# Mutating a minibinder against S-formylglutathione hydrolase FrmB

The binder covered a surface of loops and short helical stretches on Clostridium S-formylglutathione hydrolase FrmB, where aromatic and aliphatic side chains lay among acidic ones. The binder itself had 85 residues and three helices. All structures and binding effects described here were computed rather than measured.

Target sequence: MALIDCNFHSYVLNTKVNVRVVIPTLFDMNKYEKTLDEVYPIKKFKTLYLLHGMFDDYSCWTRHSNVERYAEEKDLALVMTSVQNSFYVDTEYGHNYYTFITEELPRFVRMTFPLSDKKEDNFIGGLSMGGYGALMIALRNPDKFAAAVCLSGAVDALESVDFSNEPPFIKLKAMFGENPEKVNPYKIYSLIENLTKNGLKLPGIYQAIGTEDFLYESNVRFKKYLEEKGISSTYEEGPGGHEWDFWDTYIKKAIEWLNL

Starting binder: SKDDEKADKAIEKLKEMVEKLKKAVEELENSDDDSDDYEERLERMKEKLKESEESVKWFEENGKEKYGKNLARYVPLFALFNFAN

This is the structural model for those sequences.
Amino acid sequence: MALIDCNFHSYVLNTKVNVRVVIPTLFDMNKYEKTLDEVYPIKKFKTLYLLHGMFDDYSCWTRHSNVERYAEEKDLALVMTSVQNSFYVDTEYGHNYYTFITEELPRFVRMTFPLSDKKEDNFIGGLSMGGYGALMIALRNPDKFAAAVCLSGAVDALESVDFSNEPPFIKLKAMFGENPEKVNPYKIYSLIENLTKNGLKLPGIYQAIGTEDFLYESNVRFKKYLEEKGISSTYEEGPGGHEWDFWDTYIKKAIEWLNL
Amino acid sequence: SKDDEKADKAIEKLKEMVEKLKKAVEELENSDDDSDDYEERLERMKEKLKESEESVKWFEENGKEKYGKNLARYVPLFALFNFAN
Repeated sequence: MALIDCNFHSYVLNTKVNVRVVIPTLFDMNKYEKTLDEVYPIKKFKTLYLLHGMFDDYSCWTRHSNVERYAEEKDLALVMTSVQNSFYVDTEYGHNYYTFITEELPRFVRMTFPLSDKKEDNFIGGLSMGGYGALMIALRNPDKFAAAVCLSGAVDALESVDFSNEPPFIKLKAMFGENPEKVNPYKIYSLIENLTKNGLKLPGIYQAIGTEDFLYESNVRFKKYLEEKGISSTYEEGPGGHEWDFWDTYIKKAIEWLNL
Repeated sequence: SKDDEKADKAIEKLKEMVEKLKKAVEELENSDDDSDDYEERLERMKEKLKESEESVKWFEENGKEKYGKNLARYVPLFALFNFAN
């Protein structure tokens, strides 16, 4: 397993950014000996872009979970970076994190590391804000990602935005400015409506939520919406709150669910 | 109503998160933390706690009138932007 921390100057963000990359090089001292060609194959890896939640950064998945080991067991590369609290959107007065994640980051990591550029080999997933981001990005880029993994996802975060100065919406207004139309390109339900209306194939969807999570009801509503639309998806729920024990358990299950 | 029950449940979840923050403030106040930034960190946490308690009270007093059926959707949104990942 190679764990690689990169720092590079992002053209899109016009600042230095951190990217953590996992390249699976199988090492299993307990199973059998391997040749060096088997340990270091000349190939391009399938890749999961793994998104963090609010108040966090590129390091959270490796610091708080066993996702490195789960990815290694499935010959899956990981790409993790930081977007602050941007909700993975291009903001009115901030940085263009949507453009960074969808356009620049894949170009950089594919140039630098042996990662496949085929749709069927690329997946995106995350927790909370990152679960929302994974869904939104996959739905906006159905030609780039085969599947989205949404763990405890903030699926309703941008659906019912009130541009008043009342809680909780004052922070969203700061992100999008005074124009509510700026939110519309990032609304999950509208993205799904447009894909189905245009006869486009949706990415695979894996959704998981804890039964004690404050986002439980919004995730159940999203699941029911997909069912009503006749959209095939995988939904799991179980005991737990908005917490790393849940995310560790379900990222392992999600990686097993991916078509690798 | 069913919508009112969902809103009350959402507010109760938010109160639980605020109670955890209150406990964290008390632990920091009672700690042996001697870092140079202790007083600044404690003051920021106390202000966040105060703002959070005021927001819960605001939702309890005004939320149903302002948002009606949608209150159950908006309380988790506030929690997301202020407490959760």

Binder helix 1 lay against target F214, and helix 2 against target E166, P168 and F169. Helix 3 met a hydrophobic patch including target M54, F87 and L172, while the tail reached target D56 and S128. Each mutant was built on, and compared with, the best design so far, called the baseline.

## K6R

When K6R was applied to helix 1, predicted binding stayed about flat. The lysine had only grazed target E217, and arginine found no lasting partner, so exchanging one positive side chain for another added nothing evident. The baseline kept K6.

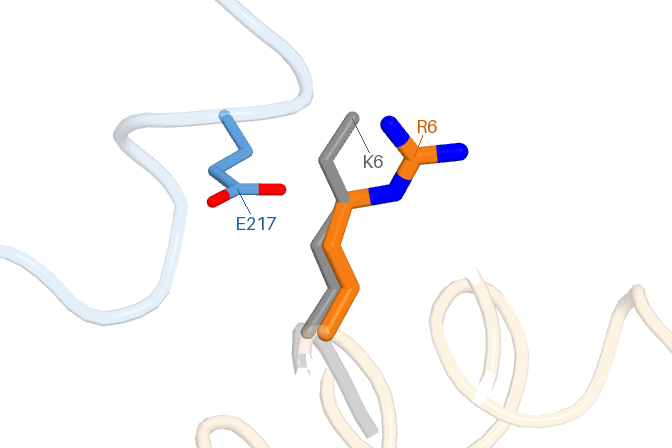
K6R near target E217, with the old side chain gray, the new one orange and target residues blue. The close-ups each come from a single predicted structure, whose polar contacts are dashed; the text follows the consensus of the predictions, so the two can differ.

## K13R and N82D

Predicted affinity following K13R and N82D turned out lower, and both were discarded. In helix 1, K13 had packed against target F214 and hydrogen-bonded to the backbone of target E212; in helix 3, N82 had brushed target F55. The mutant could not be placed reliably on the target, leaving the cause unresolved.

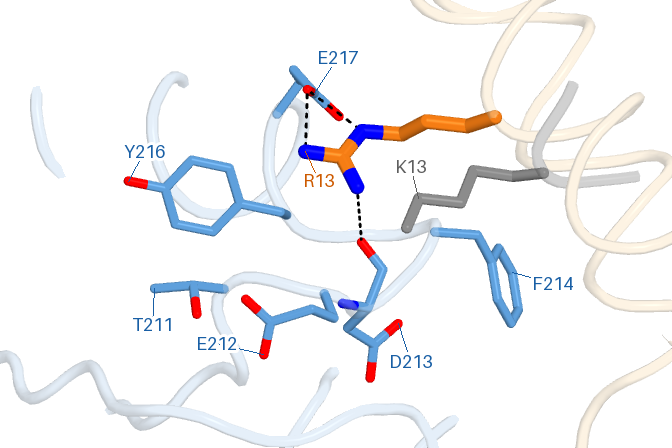
K13R beside target E212, D213 and F214.

## K66Y

Introducing K66Y into helix 2 brought a predicted decline in binding. The lysine had lightly touched target D162, S164 and E166. Losing a positive charge near this acidic loop may have mattered, although the mutant's placement was too uncertain to tell. Lysine stayed.

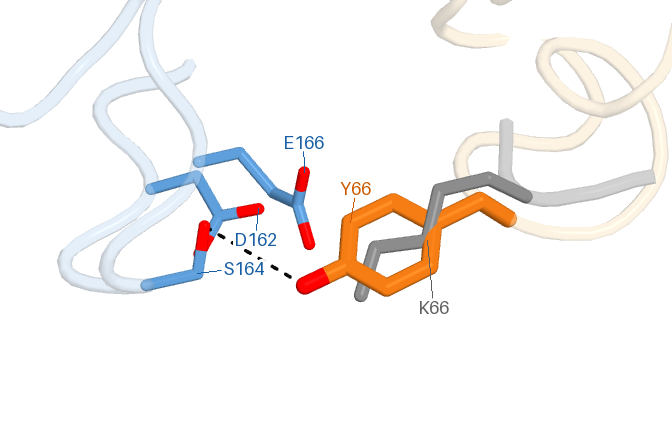
K66Y near target D162, S164 and E166.

## K66R and F81Y

With K66R and F81Y applied, modelled binding held roughly level. R66 formed a salt bridge with target D162. In helix 3, Y81 still met target F87 but traded target M54, L172 and M175 for P167 and I170. A gain may have offset a loss, or both mutations may have been neutral. Neither was retained.

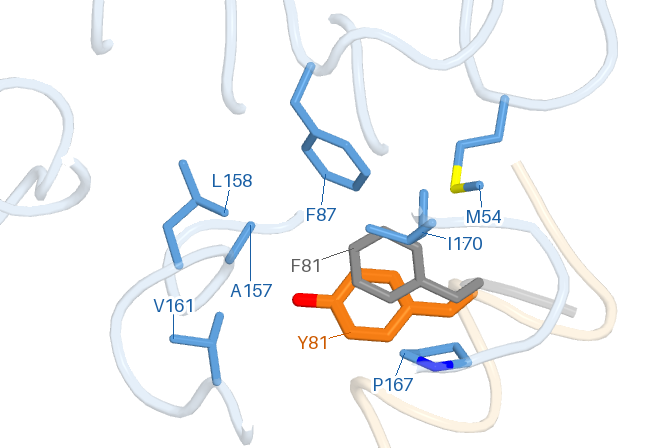
F81Y among target M54, F87, P167 and I170.

## L77F and F83Y

Computed affinity after L77F and F83Y, both in helix 3, came out lower. L77 had rested on target A157; phenylalanine also reached target F87, V161 and L172, and binder K66 gained a salt bridge to target D162. Position 83 skimmed target F55 before and after. These contacts did not explain the decline, and the pair was dropped.

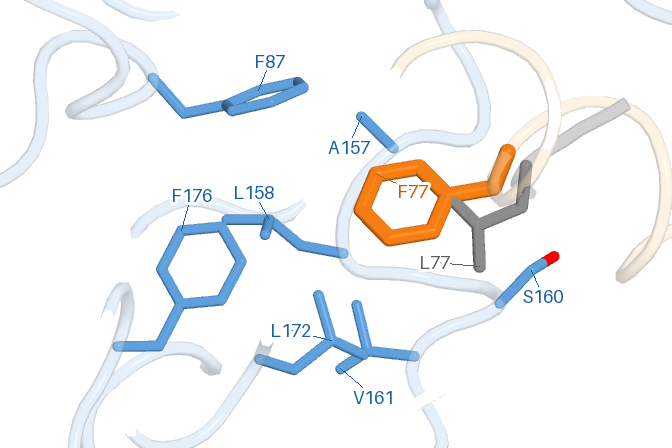
L77F among target F87, A157, V161 and L172.

## Y67S and R73V

Introducing Y67S and R73V gave a decline in predicted binding, so the baseline stood. Y67 in helix 2 had lain against target F169, and R73 in helix 3 against the similarly charged target R221. No dependable model of the complex emerged. Shortening both side chains perhaps cost more in packing than it saved in repulsion.

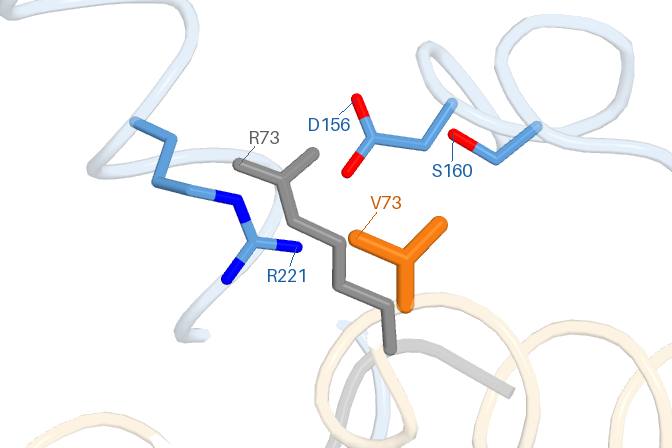
R73V near target D156, S160 and R221.

## F78L and A79W

When helix 3 received F78L and A79W, expected binding went down. F78 had covered target P168, and A79 had sat against target F214. Removing a ring from the proline or crowding in a tryptophan could each have hurt, but the mutant's orientation was uncertain. Both were set aside.

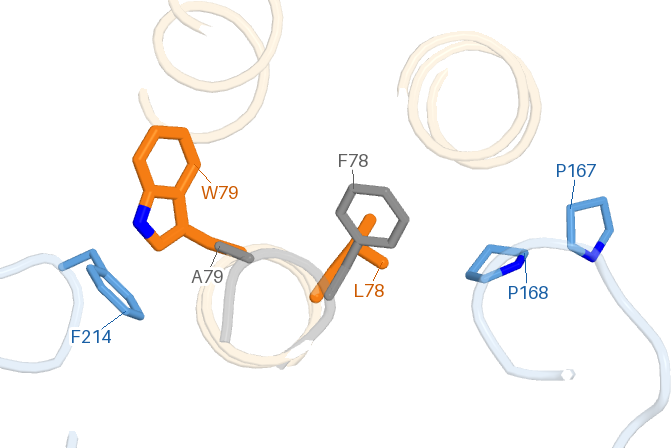
F78L and A79W with target P167, P168 and F214.

## N82E

Predicted affinity following N82E in helix 3 was essentially unchanged. Glutamate kept the glancing contact with target F55 and just reached target K171, without forming a salt bridge. Binder N85 gained a backbone hydrogen bond to target H242, to no apparent benefit. The starting design remained the baseline.

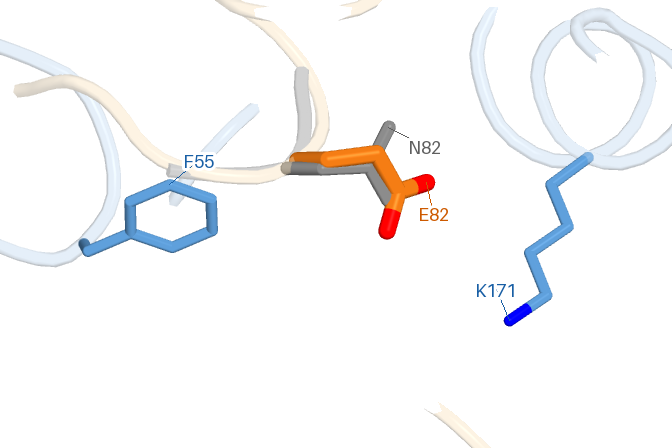
N82E near target F55 and K171.

## K13Q and N85Q

Introducing K13Q and N85Q produced an improvement in predicted binding, and this mutant became the baseline. Q13 still lay against target F214 but lost the hydrogen bond to target E212. At the tail, Q85 preserved the bonds to target D56 and S128, packed against target G53, D56 and L127 in place of W247, and added backbone-to-backbone hydrogen bonds with target M54 and M129. Glutamine's extra methylene may have seated the terminus better, though neither mutation was tested alone.

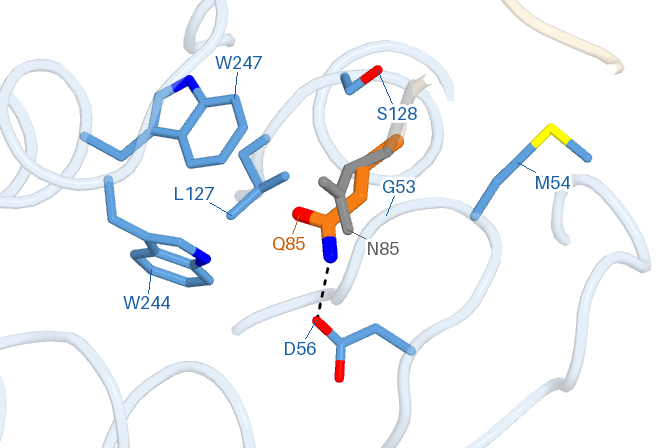
N85Q among target G53, M54, D56, L127, S128 and W247.

## Q13I and F78K

Once Q13I and F78K were applied, modelled binding fell sharply, and both were rejected. Q13 had contacted target F214, while F78 had packed against target P168 and F169. A charged lysine plausibly suited that nonpolar surface poorly, but without a trustworthy complex its effect could not be traced or separated from that of Q13I.

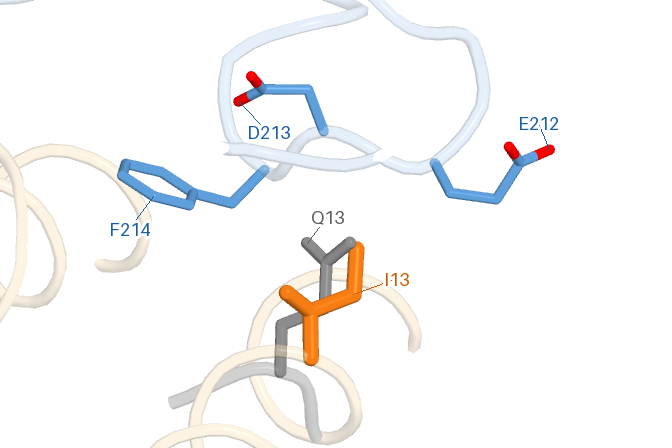
Q13I beside target E212, D213 and F214.

## L80I and F83W

Computed affinity following L80I and F83W in helix 3 turned out far lower. I80 retained leucine's contacts with target F87, A154 and F214 and added L215, while W83 still only grazed target F55. Binder S55 lost its contact with target P168. Such modest shifts hardly accounted for the large drop, and the baseline was kept.

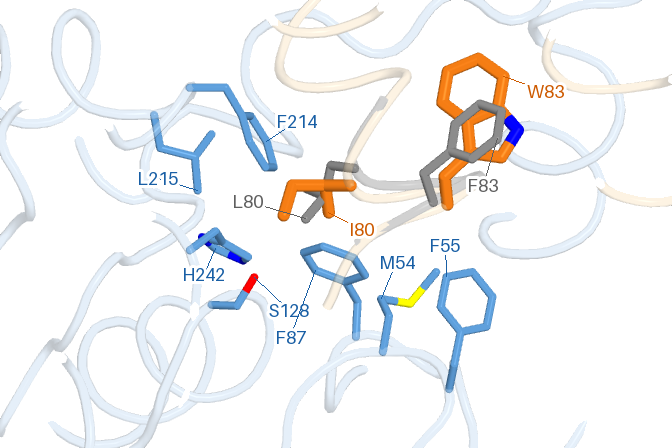
L80I and F83W with target F55, F87, F214 and L215.

## F81I

Introducing F81I into helix 3 yielded better predicted binding and a new baseline. Isoleucine held on to target M54, F87, L172 and M175, giving up F176. Binder K66 and R73 gained salt bridges to target D162 and D156, respectively, and binder W58 reached target F169, although binder Y67, Y74 and L80 lost some packing. The smaller hydrophobic side chain may have let the whole binder settle more favorably.

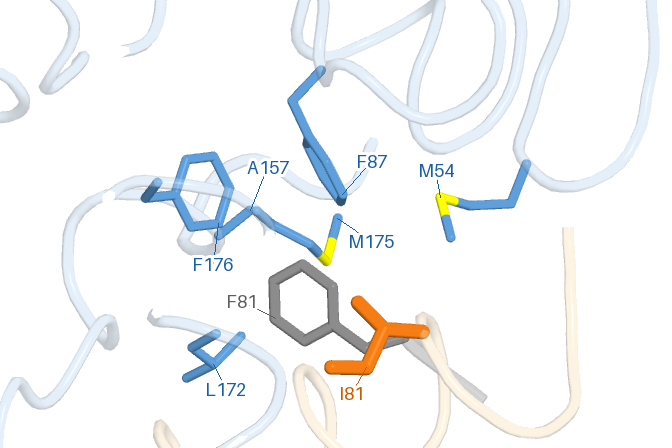
F81I among target M54, F87, L172, M175 and F176.

## K6T and L77K

With K6T and L77K applied, predicted binding went down steeply, and neither was kept. K6 had scarcely reached target E217, whereas L77 had nestled against target A157, S160, V161 and L172. Burying a charge there was the likelier problem, but the mutations came together and the mutant's position on the target was unresolved.

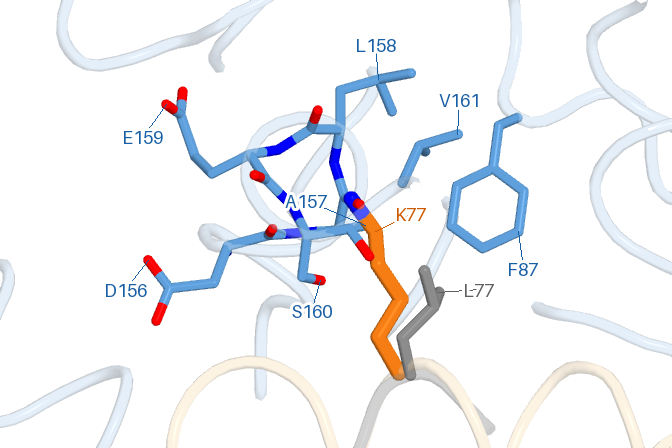
L77K, laid onto the earlier design's pose, near target A157, S160 and V161.

## F83S

Modelled affinity after F83S in helix 3 proved far lower, so phenylalanine stayed. Serine lost the faint contact with target F55. Elsewhere, binder M17 left target F214, binder I81 left target F87, and binder L77 exchanged target V161 for F87. These scattered changes suggested that the ring supported the binder's own shape.

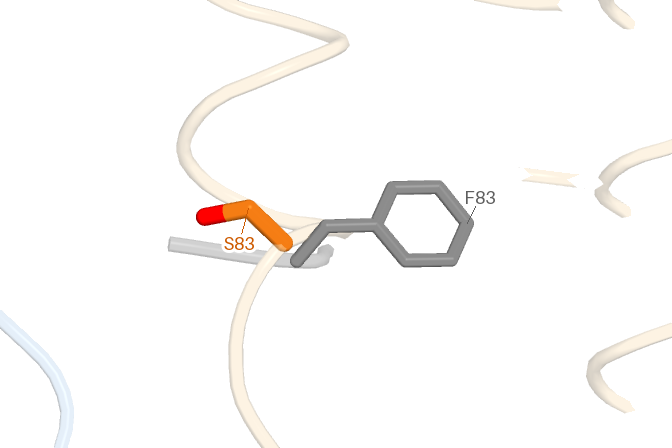
F83S, with no target residue close enough to be drawn.

## F83Y

Introducing F83Y alone led to a decline in predicted binding, and it too was discarded. Tyrosine brushed target F55 as phenylalanine had. Binder Y67 and Y74 gained packing, but binder L77 and I81 both lost target L172. Keeping the ring apparently limited the damage relative to serine, while the hydroxyl may have disturbed how helix 3 sat.

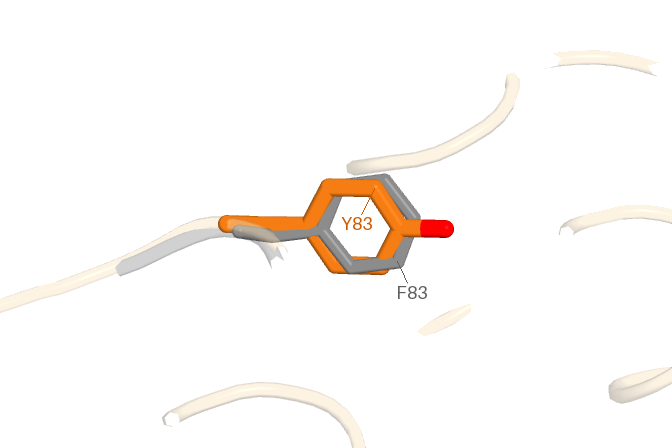
F83Y, with no target residue near enough to appear.

## K6Y and P76N

When K6Y and P76N were applied, predicted binding went up, and both joined the baseline. Where lysine had grazed target E217, Y6 packed against target E217, S218 and R221 and hydrogen-bonded to the S218 backbone. In helix 3, N76 kept proline's contact with target F214 and added L215. Target R221 also gained a salt bridge with binder D3 and parted from the like-charged binder R73. Broader packing and better charge pairing probably helped, though each mutation's share was unknown.

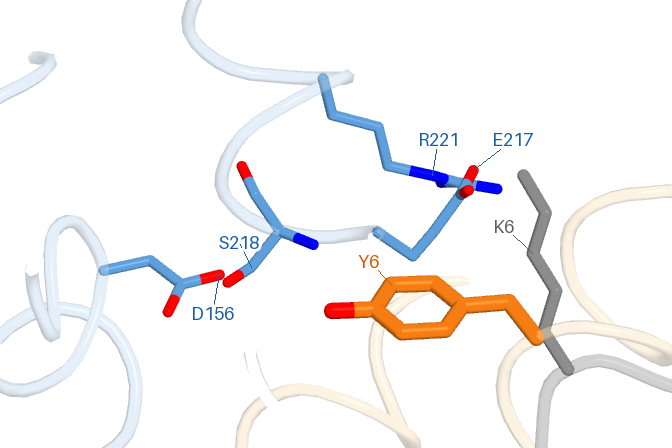
K6Y beside target E217, S218 and R221.

## Q13N and L77Y

Computed affinity following Q13N and L77Y turned out much lower, and the pair was rejected. N13 still met target F214, and Y77 added target F87 and F169 to leucine's contacts. Despite gains by binder K66 and Y67, the hydrogen bonds from binder Y6 and R73 to target S218 and S160 disappeared, and R73 again approached target R221. The bulkier tyrosine may have pushed the interface out of register.

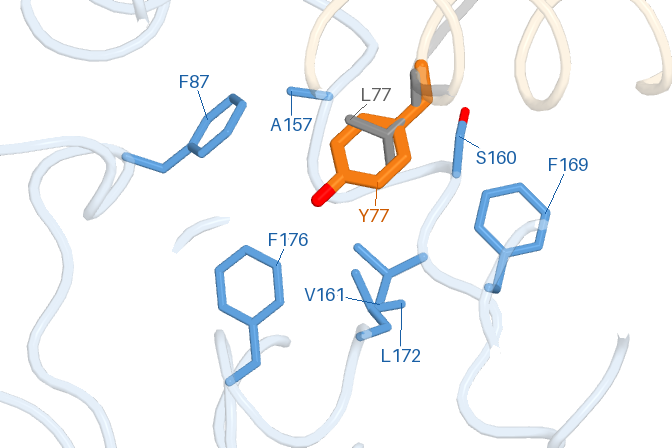
L77Y among target F87, A157, V161, F169 and L172.

## The resulting design

The best design carried K6Y, K13Q, P76N, F81I and N85Q. It was predicted to bind far better than the starting binder, with a confidently modelled interface.

Final binder: SKDDEYADKAIEQLKEMVEKLKKAVEELENSDDDSDDYEERLERMKEKLKESEESVKWFEENGKEKYGKNLARYVNLFALINFAQ

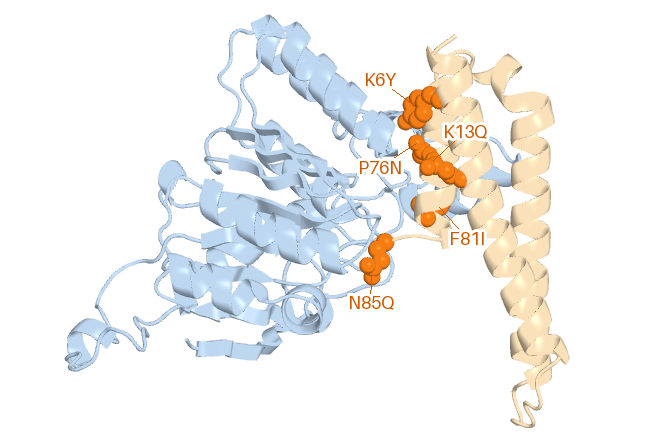
The whole final complex, with the target pale blue, the binder pale orange and the mutated side chains as orange spheres.

## What FrmB wanted from a binder

The predictions favored an aliphatic center on helix 3: binder L77, L80 and I81 against the patch around target M54, F87, A157 and L172. Aromatic binder residues W58, F59, Y67, Y74 and F78 covered target P168 and F169, while binder Q13, M17, N76 and A79 gathered around target F214. At the rim, the favored design paired binder D3, K66 and R73 with the opposite charges of target R221, D162 and D156, and used binder Y6 and Q85 for both packing and hydrogen bonds.

The predictions disfavored serine or tyrosine in place of binder F83, despite its minimal target contact. On the weaker evidence of paired mutations, they also argued against lysine at binder positions 77 and 78 and aromatic rings at 77, where extra contacts did not bring better predicted binding.